Scientist: What surface does this 94-residue minibinder cover? Its target is a chemotaxis phosphatase CheX-like domain-containing protein from Mobiluncus.

Target: MDQEIREAVLNIANDVFYALIDKREGTVREWTEEIEPFQDPIYAWIESQGDKQLRVMLAMEDSTAKDLTRAMYLLGETDEVTEEDQRDAFGEIVNVIGGNMKSIVEDSGNLVLPKVEKEKPTDQDSPLVSVNLNWKGKFLVVSISDLNTPRDAA

Starting binder: SKRELKKELGKSIEEMSKNGDYVRTILRVRIIGGPDPSYQKIELDTADPEVVKAKIDEIVDSAPDDMDVIVSVRFENEEYSPSGVYIYEYDPDQ

Predicted starting complex, target first:
Amino acid sequence: MDQEIREAVLNIANDVFYALIDKREGTVREWTEEIEPFQDPIYAWIESQGDKQLRVMLAMEDSTAKDLTRAMYLLGETDEVTEEDQRDAFGEIVNVIGGNMKSIVEDSGNLVLPKVEKEKPTDQDSPLVSVNLNWKGKFLVVSISDLNTPRDAA
Amino acid sequence: SKRELKKELGKSIEEMSKNGDYVRTILRVRIIGGPDPSYQKIELDTADPEVVKAKIDEIVDSAPDDMDVIVSVRFENEEYSPSGVYIYEYDPDQ
Repeated sequence: MDQEIREAVLNIANDVFYALIDKREGTVREWTEEIEPFQDPIYAWIESQGDKQLRVMLAMEDSTAKDLTRAMYLLGETDEVTEEDQRDAFGEIVNVIGGNMKSIVEDSGNLVLPKVEKEKPTDQDSPLVSVNLNWKGKFLVVSISDLNTPRDAA
Repeated sequence: SKRELKKELGKSIEEMSKNGDYVRTILRVRIIGGPDPSYQKIELDTADPEVVKAKIDEIVDSAPDDMDVIVSVRFENEEYSPSGVYIYEYDPDQ
């Protein structure tokens, strides 16, 4: 289960990055280096509303999210990225990943509008799967969480 | 050919539009694999599959014959809740 889902996430990420971000295939691989704490993270997530209450979340450094936005819009490396453009691009990436994952986990629920924030959602969680990815030497994480309400943490 | 690829895309678009109360279409179009690559985000105030297909046909027909066209298609409902996304690649095979 975990290995099958991990491979699916990697394949989906490569397809999404080819179509929306990069001109070349194979730009996303598994992260194999030491994991460093984020210094200035940004998070995007999308949730389903059906019988399965799942959250797909994408996490990375804010500078990486800006680089992704520049790549998606075919902007130059020094071009300024507005918050609006960053939210649009980062939200779209998580929506595409979430939509493809929804079919793999056989979720029939509708997706909810993506959220892009500097802080993690507060109602979380033990992720079912967390996949560490490498995009051009930059670290990012895709996680899938079950939103079942945990019993009180007292 | 481009014509054959458009037929396959149109079928998929029709299937997507049937599954929700969608009112908008978001297209992200990348024309790549040659000189002068381009990116275009197009918003349509409709989810009518005939209008969406016609727009995609226009884009594909106007693209240089020797470049790949990659089209990402997504719908939104009145509250901006999105559909899934389908990504299609058109190989000109010239």

Colleague: A largely helical face, mixing hydrophobic patches with acidic side chains and bordered by loops. The binder lays its sheet across it. All structures and binding outcomes here are computed predictions, not measurements.

Scientist: The binder's Tyr39, in strand 3, rests against target Met72, Tyr73 and Leu74. Is Tyr39Lys predicted to outperform the start?

Colleague: No, it underperforms badly, with no reliable binding pose. A flexible, charged lysine probably cannot replace a ring on that hydrophobic patch. The start remains the working design.

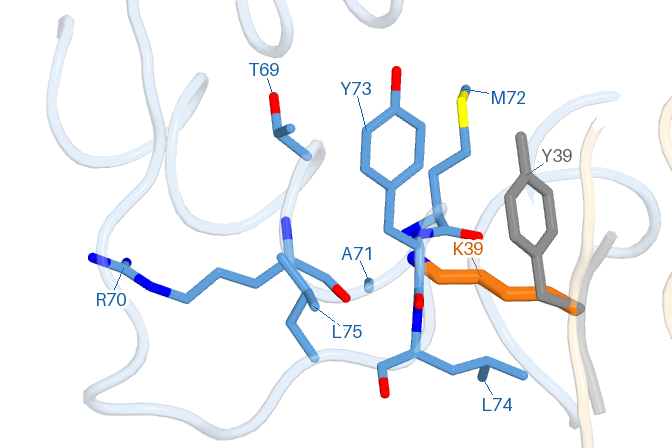
Tyr39Lys is overlaid on the earlier pose near target Met72, Tyr73 and Leu74, with the old side chain gray, the new orange and the target blue. These views use one predicted model apiece and draw its polar contacts as dashes; some don't hold up in repeat predictions, and the text doesn't count them.

Scientist: Tyr39Phe/Ile70Val/Ile87Met changes that ring and two sheet isoleucines touching target Ala19. Is predicted binding increased, decreased or unchanged?

Colleague: Increased, and this becomes the working design. All three positions keep their partners, and Met87 adds target Tyr18. The pose shifts, bringing hydrogen bonds from binder Ser72 to target Glu92, from binder Tyr80 to target Gln49, and between the backbones of binder Glu79 and target Leu113. Binder Arg74 stops packing against target Glu92. The sheet may seat better, though no single swap can take the credit.

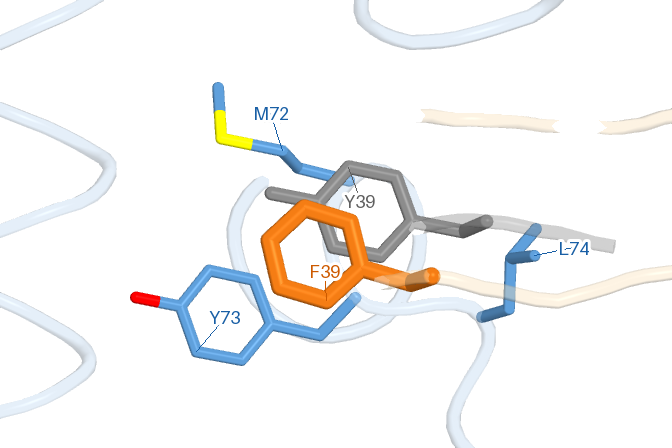
Tyr39Phe is shown with target Met72, Tyr73 and Leu74.

Scientist: Phe39 covers the hydrophobic patch. In binder strand 5, Val85 touches target Leu20 and Val96, while Glu89 bonds with target Tyr18 and Lys23. What does Phe39Leu/Val85Phe/Glu89Val do to binding strength?

Colleague: Predicted strength falls sharply, and no convincing complex forms. Phe85 may crowd the target's helices, and Val89 can make neither the hydrogen bond nor the salt bridge.

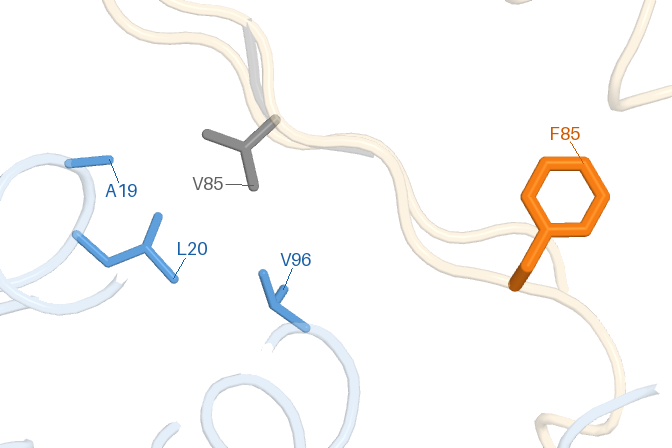
Val85Phe is overlaid on the earlier pose beside target Ala19, Leu20 and Val96.

Scientist: Binder Lys41 forms a salt bridge with target Asp88, Ser72 bonds to target Glu92, and the backbone of loop residue Ser81 bonds to target Asn95. Does Lys41Ile/Ser72Thr/Ser81Tyr improve binding, or is it a liability?

Colleague: It's a severe predicted liability, leaving the binder's placement uncertain. Losing the charge pair could hurt, as could extra bulk at either serine.

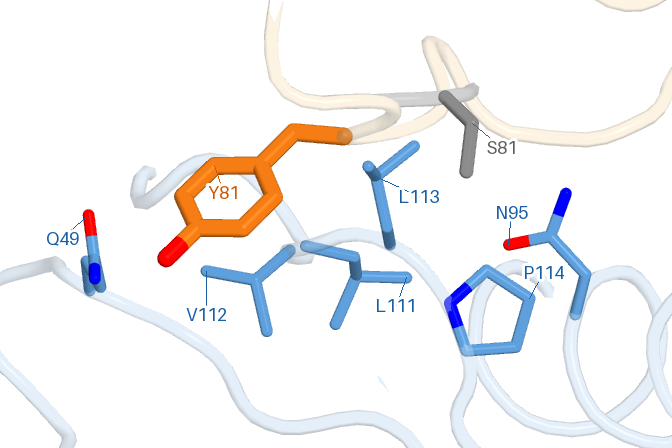
Ser81Tyr is overlaid on the earlier pose near target Gln49, Asn95 and Leu113.

Scientist: In binder strand 2, Arg30 hydrogen-bonds to the target backbone at Ala19, Leu20, Ile21, Ala71 and Met72, and Ile32 touches target Lys23 and Leu74. How does Arg30Trp/Ile32Val/Phe39Leu, which also removes the ring from the patch, affect the favourability of binding?

Colleague: It goes down in the prediction. Trp30 lies against target Leu20, Lys23, Met72 and Leu74, but keeps a backbone bond only to Met72. Val32 loses target Leu74, and Leu39 loses target Met72. Tryptophan's bulk seems not to compensate for arginine's hydrogen bonds and the trimmed neighbours.

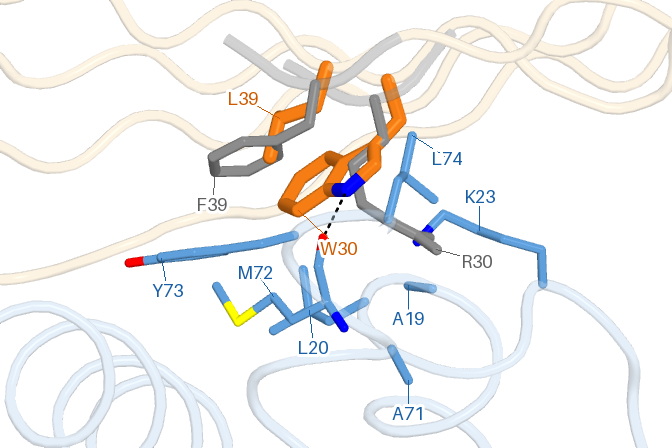
Arg30Trp and Phe39Leu appear with target Leu20, Lys23, Met72, Tyr73 and Leu74.

Scientist: Asn19Glu/Phe39Leu/Glu79Pro changes a loop residue with no steady contact, the patch ring, and the backbone partner of target Leu113. Is it an improvement over the working design?

Colleague: No, a big predicted step backward, without a trustworthy pose. Proline lacks an amide hydrogen and restricts the backbone, so it may spoil that pairing, on top of any cost from Leu39.

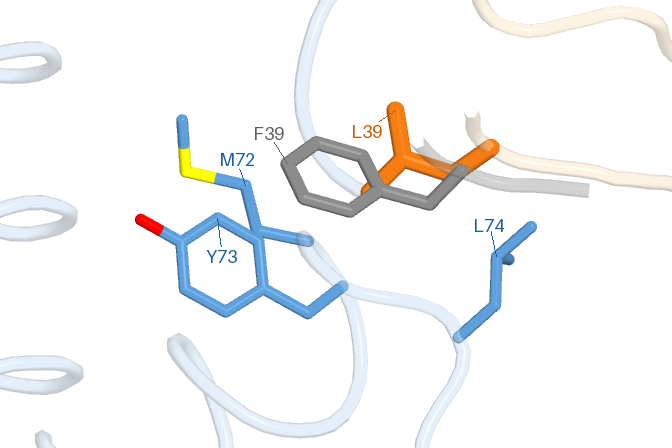
Phe39Leu is shown beside target Met72, Tyr73 and Leu74.

Scientist: The binder's loop residue Tyr80 bonds to target Gln49 and lies against target Asn110 and Val112. Does Tyr80Asn outperform the working design?

Colleague: No, it is predicted to underperform by far, with no settled pose. This lone swap shows that Tyr80 matters. Asparagine can hydrogen-bond, but probably lacks the necessary reach and packing surface.

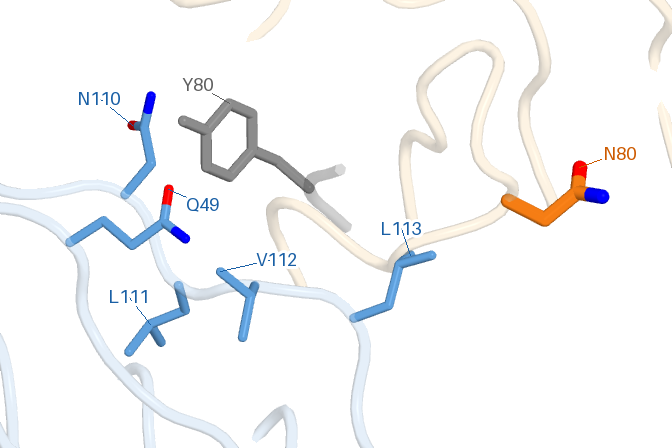
Tyr80Asn is overlaid on the earlier pose near target Gln49, Asn110 and Val112.

Scientist: Gly20, in a binder loop, has no steady target contact. How would you classify the effect of Gly20Val?

Colleague: Predicted binding is increased, so Val20 joins the working design. It only grazes target Asn110, but elsewhere Lys7 gains a salt bridge to target Asp15, the Gly10 backbone bonds to target Asn100, and Ser83 meets target Asn95. Valine may act indirectly by stiffening the loop.

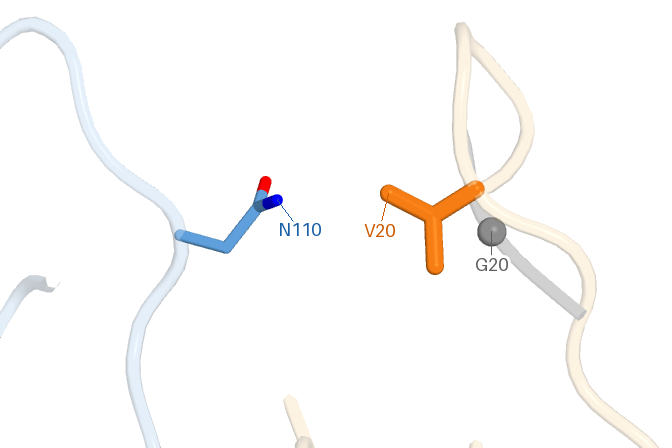
Gly20Val is shown with target Asn110.

Scientist: Binder Gln40, in strand 3, also lacks a steady partner. What is the impact of Gln40Arg?

Colleague: Modelled binding strength is essentially unaffected, and the swap isn't kept. Arg40 finds no partner either, which may explain it, although binder Lys11 gains a bond to the target's Gly109 backbone.

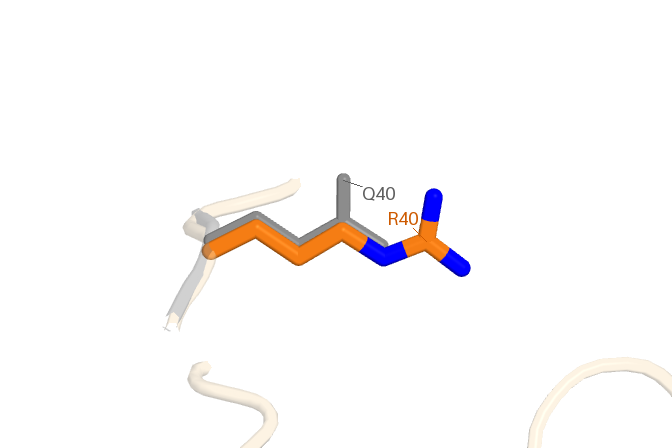
Gln40Arg is shown with no target residue near enough to draw.

Scientist: Ile13Leu/Asp36Asn/Asp57Glu alters two helix positions and a loop position, none in steady contact with the target. Help or liability?

Colleague: Neither; it's predicted to be neutral, and the working design stands. These conservative replacements stay off the interface. The recently gained contacts of binder Gly10 and Ser83 disappear, suggesting they contribute little.

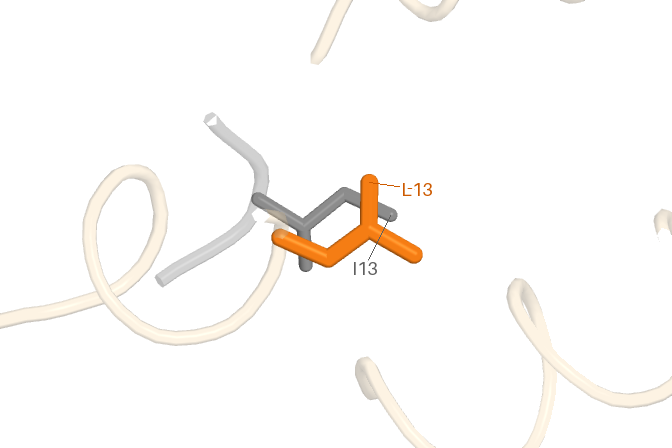
Ile13Leu is shown with no target residue in drawing range.

Scientist: Binder Gly10 bonds to target Asn100, Phe39 covers the patch, and Ser83 bonds to target Glu92 and Asn95. How does Gly10Thr/Phe39Tyr/Ser83His affect favourability?

Colleague: Computed favourability goes down steeply, and the binder sits differently. Thr10 and His83 hold no steady contacts, and Tyr39 misses target Met72. Histidine may be too large for serine's polar niche, though the swaps can't be separated.

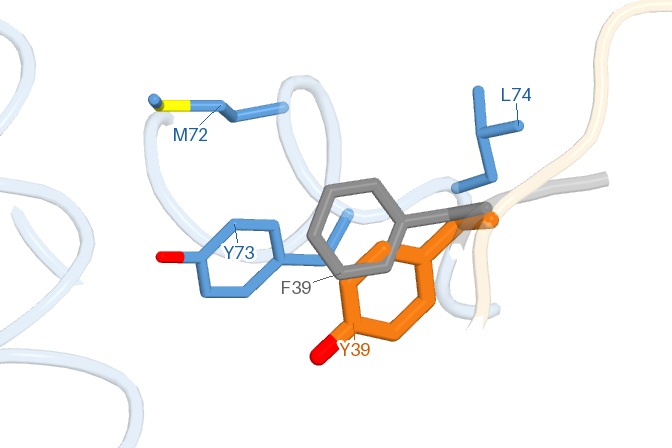
Phe39Tyr appears with target Met72, Tyr73 and Leu74.

Scientist: Binder Asp68, in strand 4, pairs with target Lys23. Is Phe39Leu/Asp68Trp/Glu79Tyr, which also changes the patch ring and the partner of target Leu113, an improvement?

Colleague: No, the prediction is a long step backward, with no dependable pose. Tryptophan cannot keep the salt bridge, and two new bulky rings may be hard to accommodate.

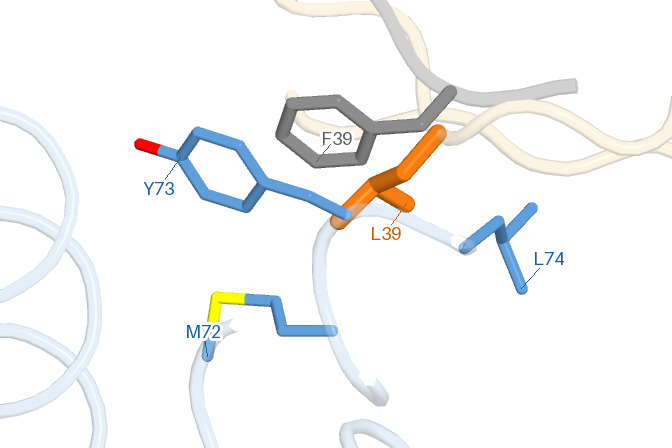
Phe39Leu is overlaid on the earlier pose by target Met72, Tyr73 and Leu74.

Scientist: Binder Ser72 bonds to target Glu92, Tyr80 holds target Gln49, Asn110 and Val112, and Pro82 brushes target Asn95. Does Ser72Lys/Tyr80Asp/Pro82Tyr outperform the working design?

Colleague: No, it falls far short in the prediction, and no clear docking emerges. Losing Tyr80 could suffice, given Tyr80Asn, so this says little about the other swaps.

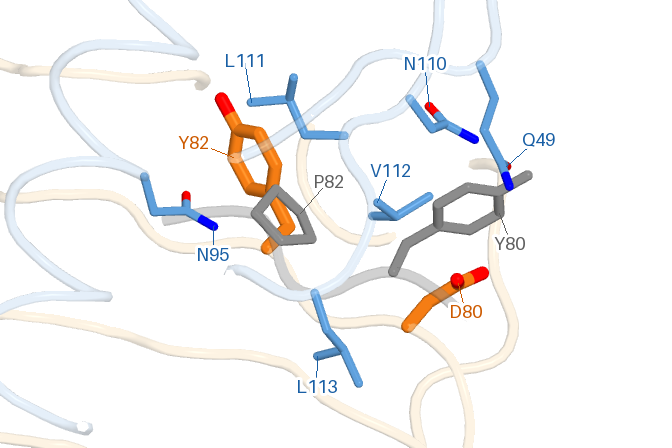
Tyr80Asp and Pro82Tyr appear with target Gln49, Asn95, Asn110 and Val112.

Scientist: Binder Arg74, in strand 4, leans on target Pro114. Gly10Leu/Phe39Leu/Arg74Tyr replaces it, the patch ring and the glycine bonded to target Asn100. Is binding increased, decreased or unchanged?

Colleague: Greatly decreased, as modelled, with no credible pose to explain why. Every variant carrying Leu39 has lost ground, which casts suspicion on it, but it has never come alone.

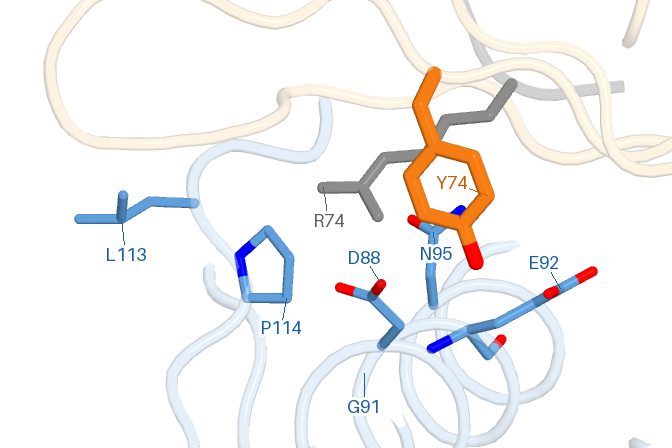
Arg74Tyr is shown near target Asp88, Glu92, Asn95 and Pro114.

Scientist: Binder Leu9, in strand 1, touches target Asp15 and Val16. What does Leu9Ser/Arg74Gln/Tyr80Gly, which also changes the partners of target Pro114 and Gln49, do to binding strength?

Colleague: Expected strength drops heavily. Ser9, Gln74 and Gly80 merely skim target Asn100, Asn95 and Leu113, respectively. In the shifted pose, binder Arg30 gains a salt bridge to target Glu92 but loses its bonds to target Ala19 and Ile21. The smaller side chains probably give up too much packing, despite new contacts from binder Val85 and Met87.

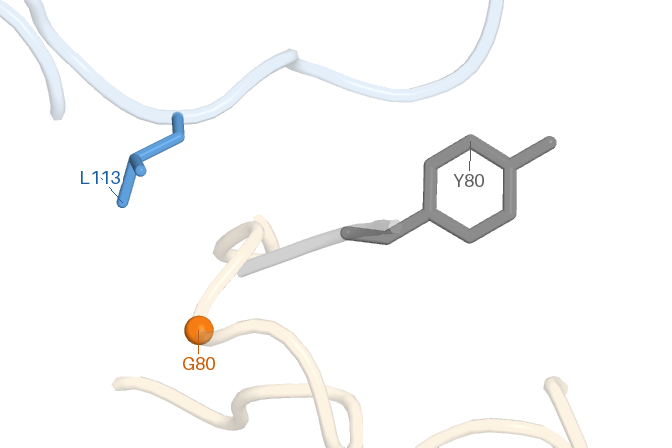
Tyr80Gly is shown near target Leu113, with the old binder laid onto the new pose.

Scientist: Which design comes out best overall?

Colleague: The one carrying Gly20Val/Tyr39Phe/Ile70Val/Ile87Met. It is predicted to bind far better than the start, with a confidently modelled interface.

Final binder: SKRELKKELGKSIEEMSKNVDYVRTILRVRIIGGPDPSFQKIELDTADPEVVKAKIDEIVDSAPDDMDVVVSVRFENEEYSPSGVYMYEYDPDQ

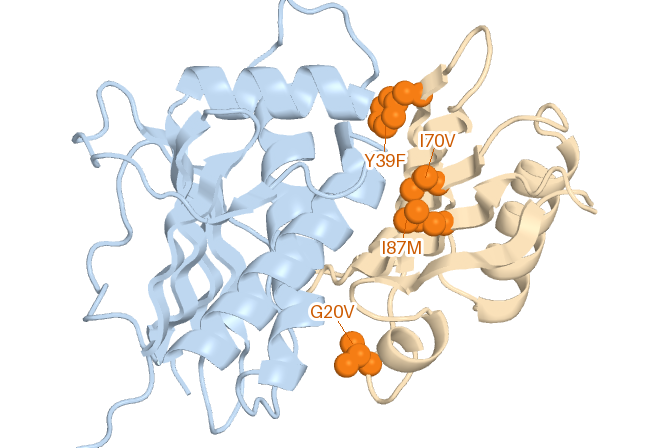
The final complex shows the target in pale blue, the binder in pale orange and the changed side chains as orange spheres.

Scientist: So what does this target want from a binder?

Colleague: The predictions favor two aromatic anchors: Phe39 on target Met72, Tyr73 and Leu74, and Tyr80 against target Gln49, Asn110 and Val112. They also favor valine over glycine at binder position 20.

The remaining evidence comes from contacts and combined swaps, so it is less certain. It favors Arg30 for bonding to the target backbone, and modest hydrophobic side chains, Val70, Val85 and Met87, around target Ala19 and Leu20. Positive Arg28 and Lys41 suit the acidic area at target Asp88 and Glu92, with small polar Ser72 and Ser83 nearby, while negative Asp68 and Glu89 suit target Lys23.

The predictions argue against lysine at binder position 39 or shrinking Tyr80, and more tentatively against Leu39, Pro79, broken salt bridges and bulky replacements for small interface residues. Swaps that stay clear of the target bring no predicted gain.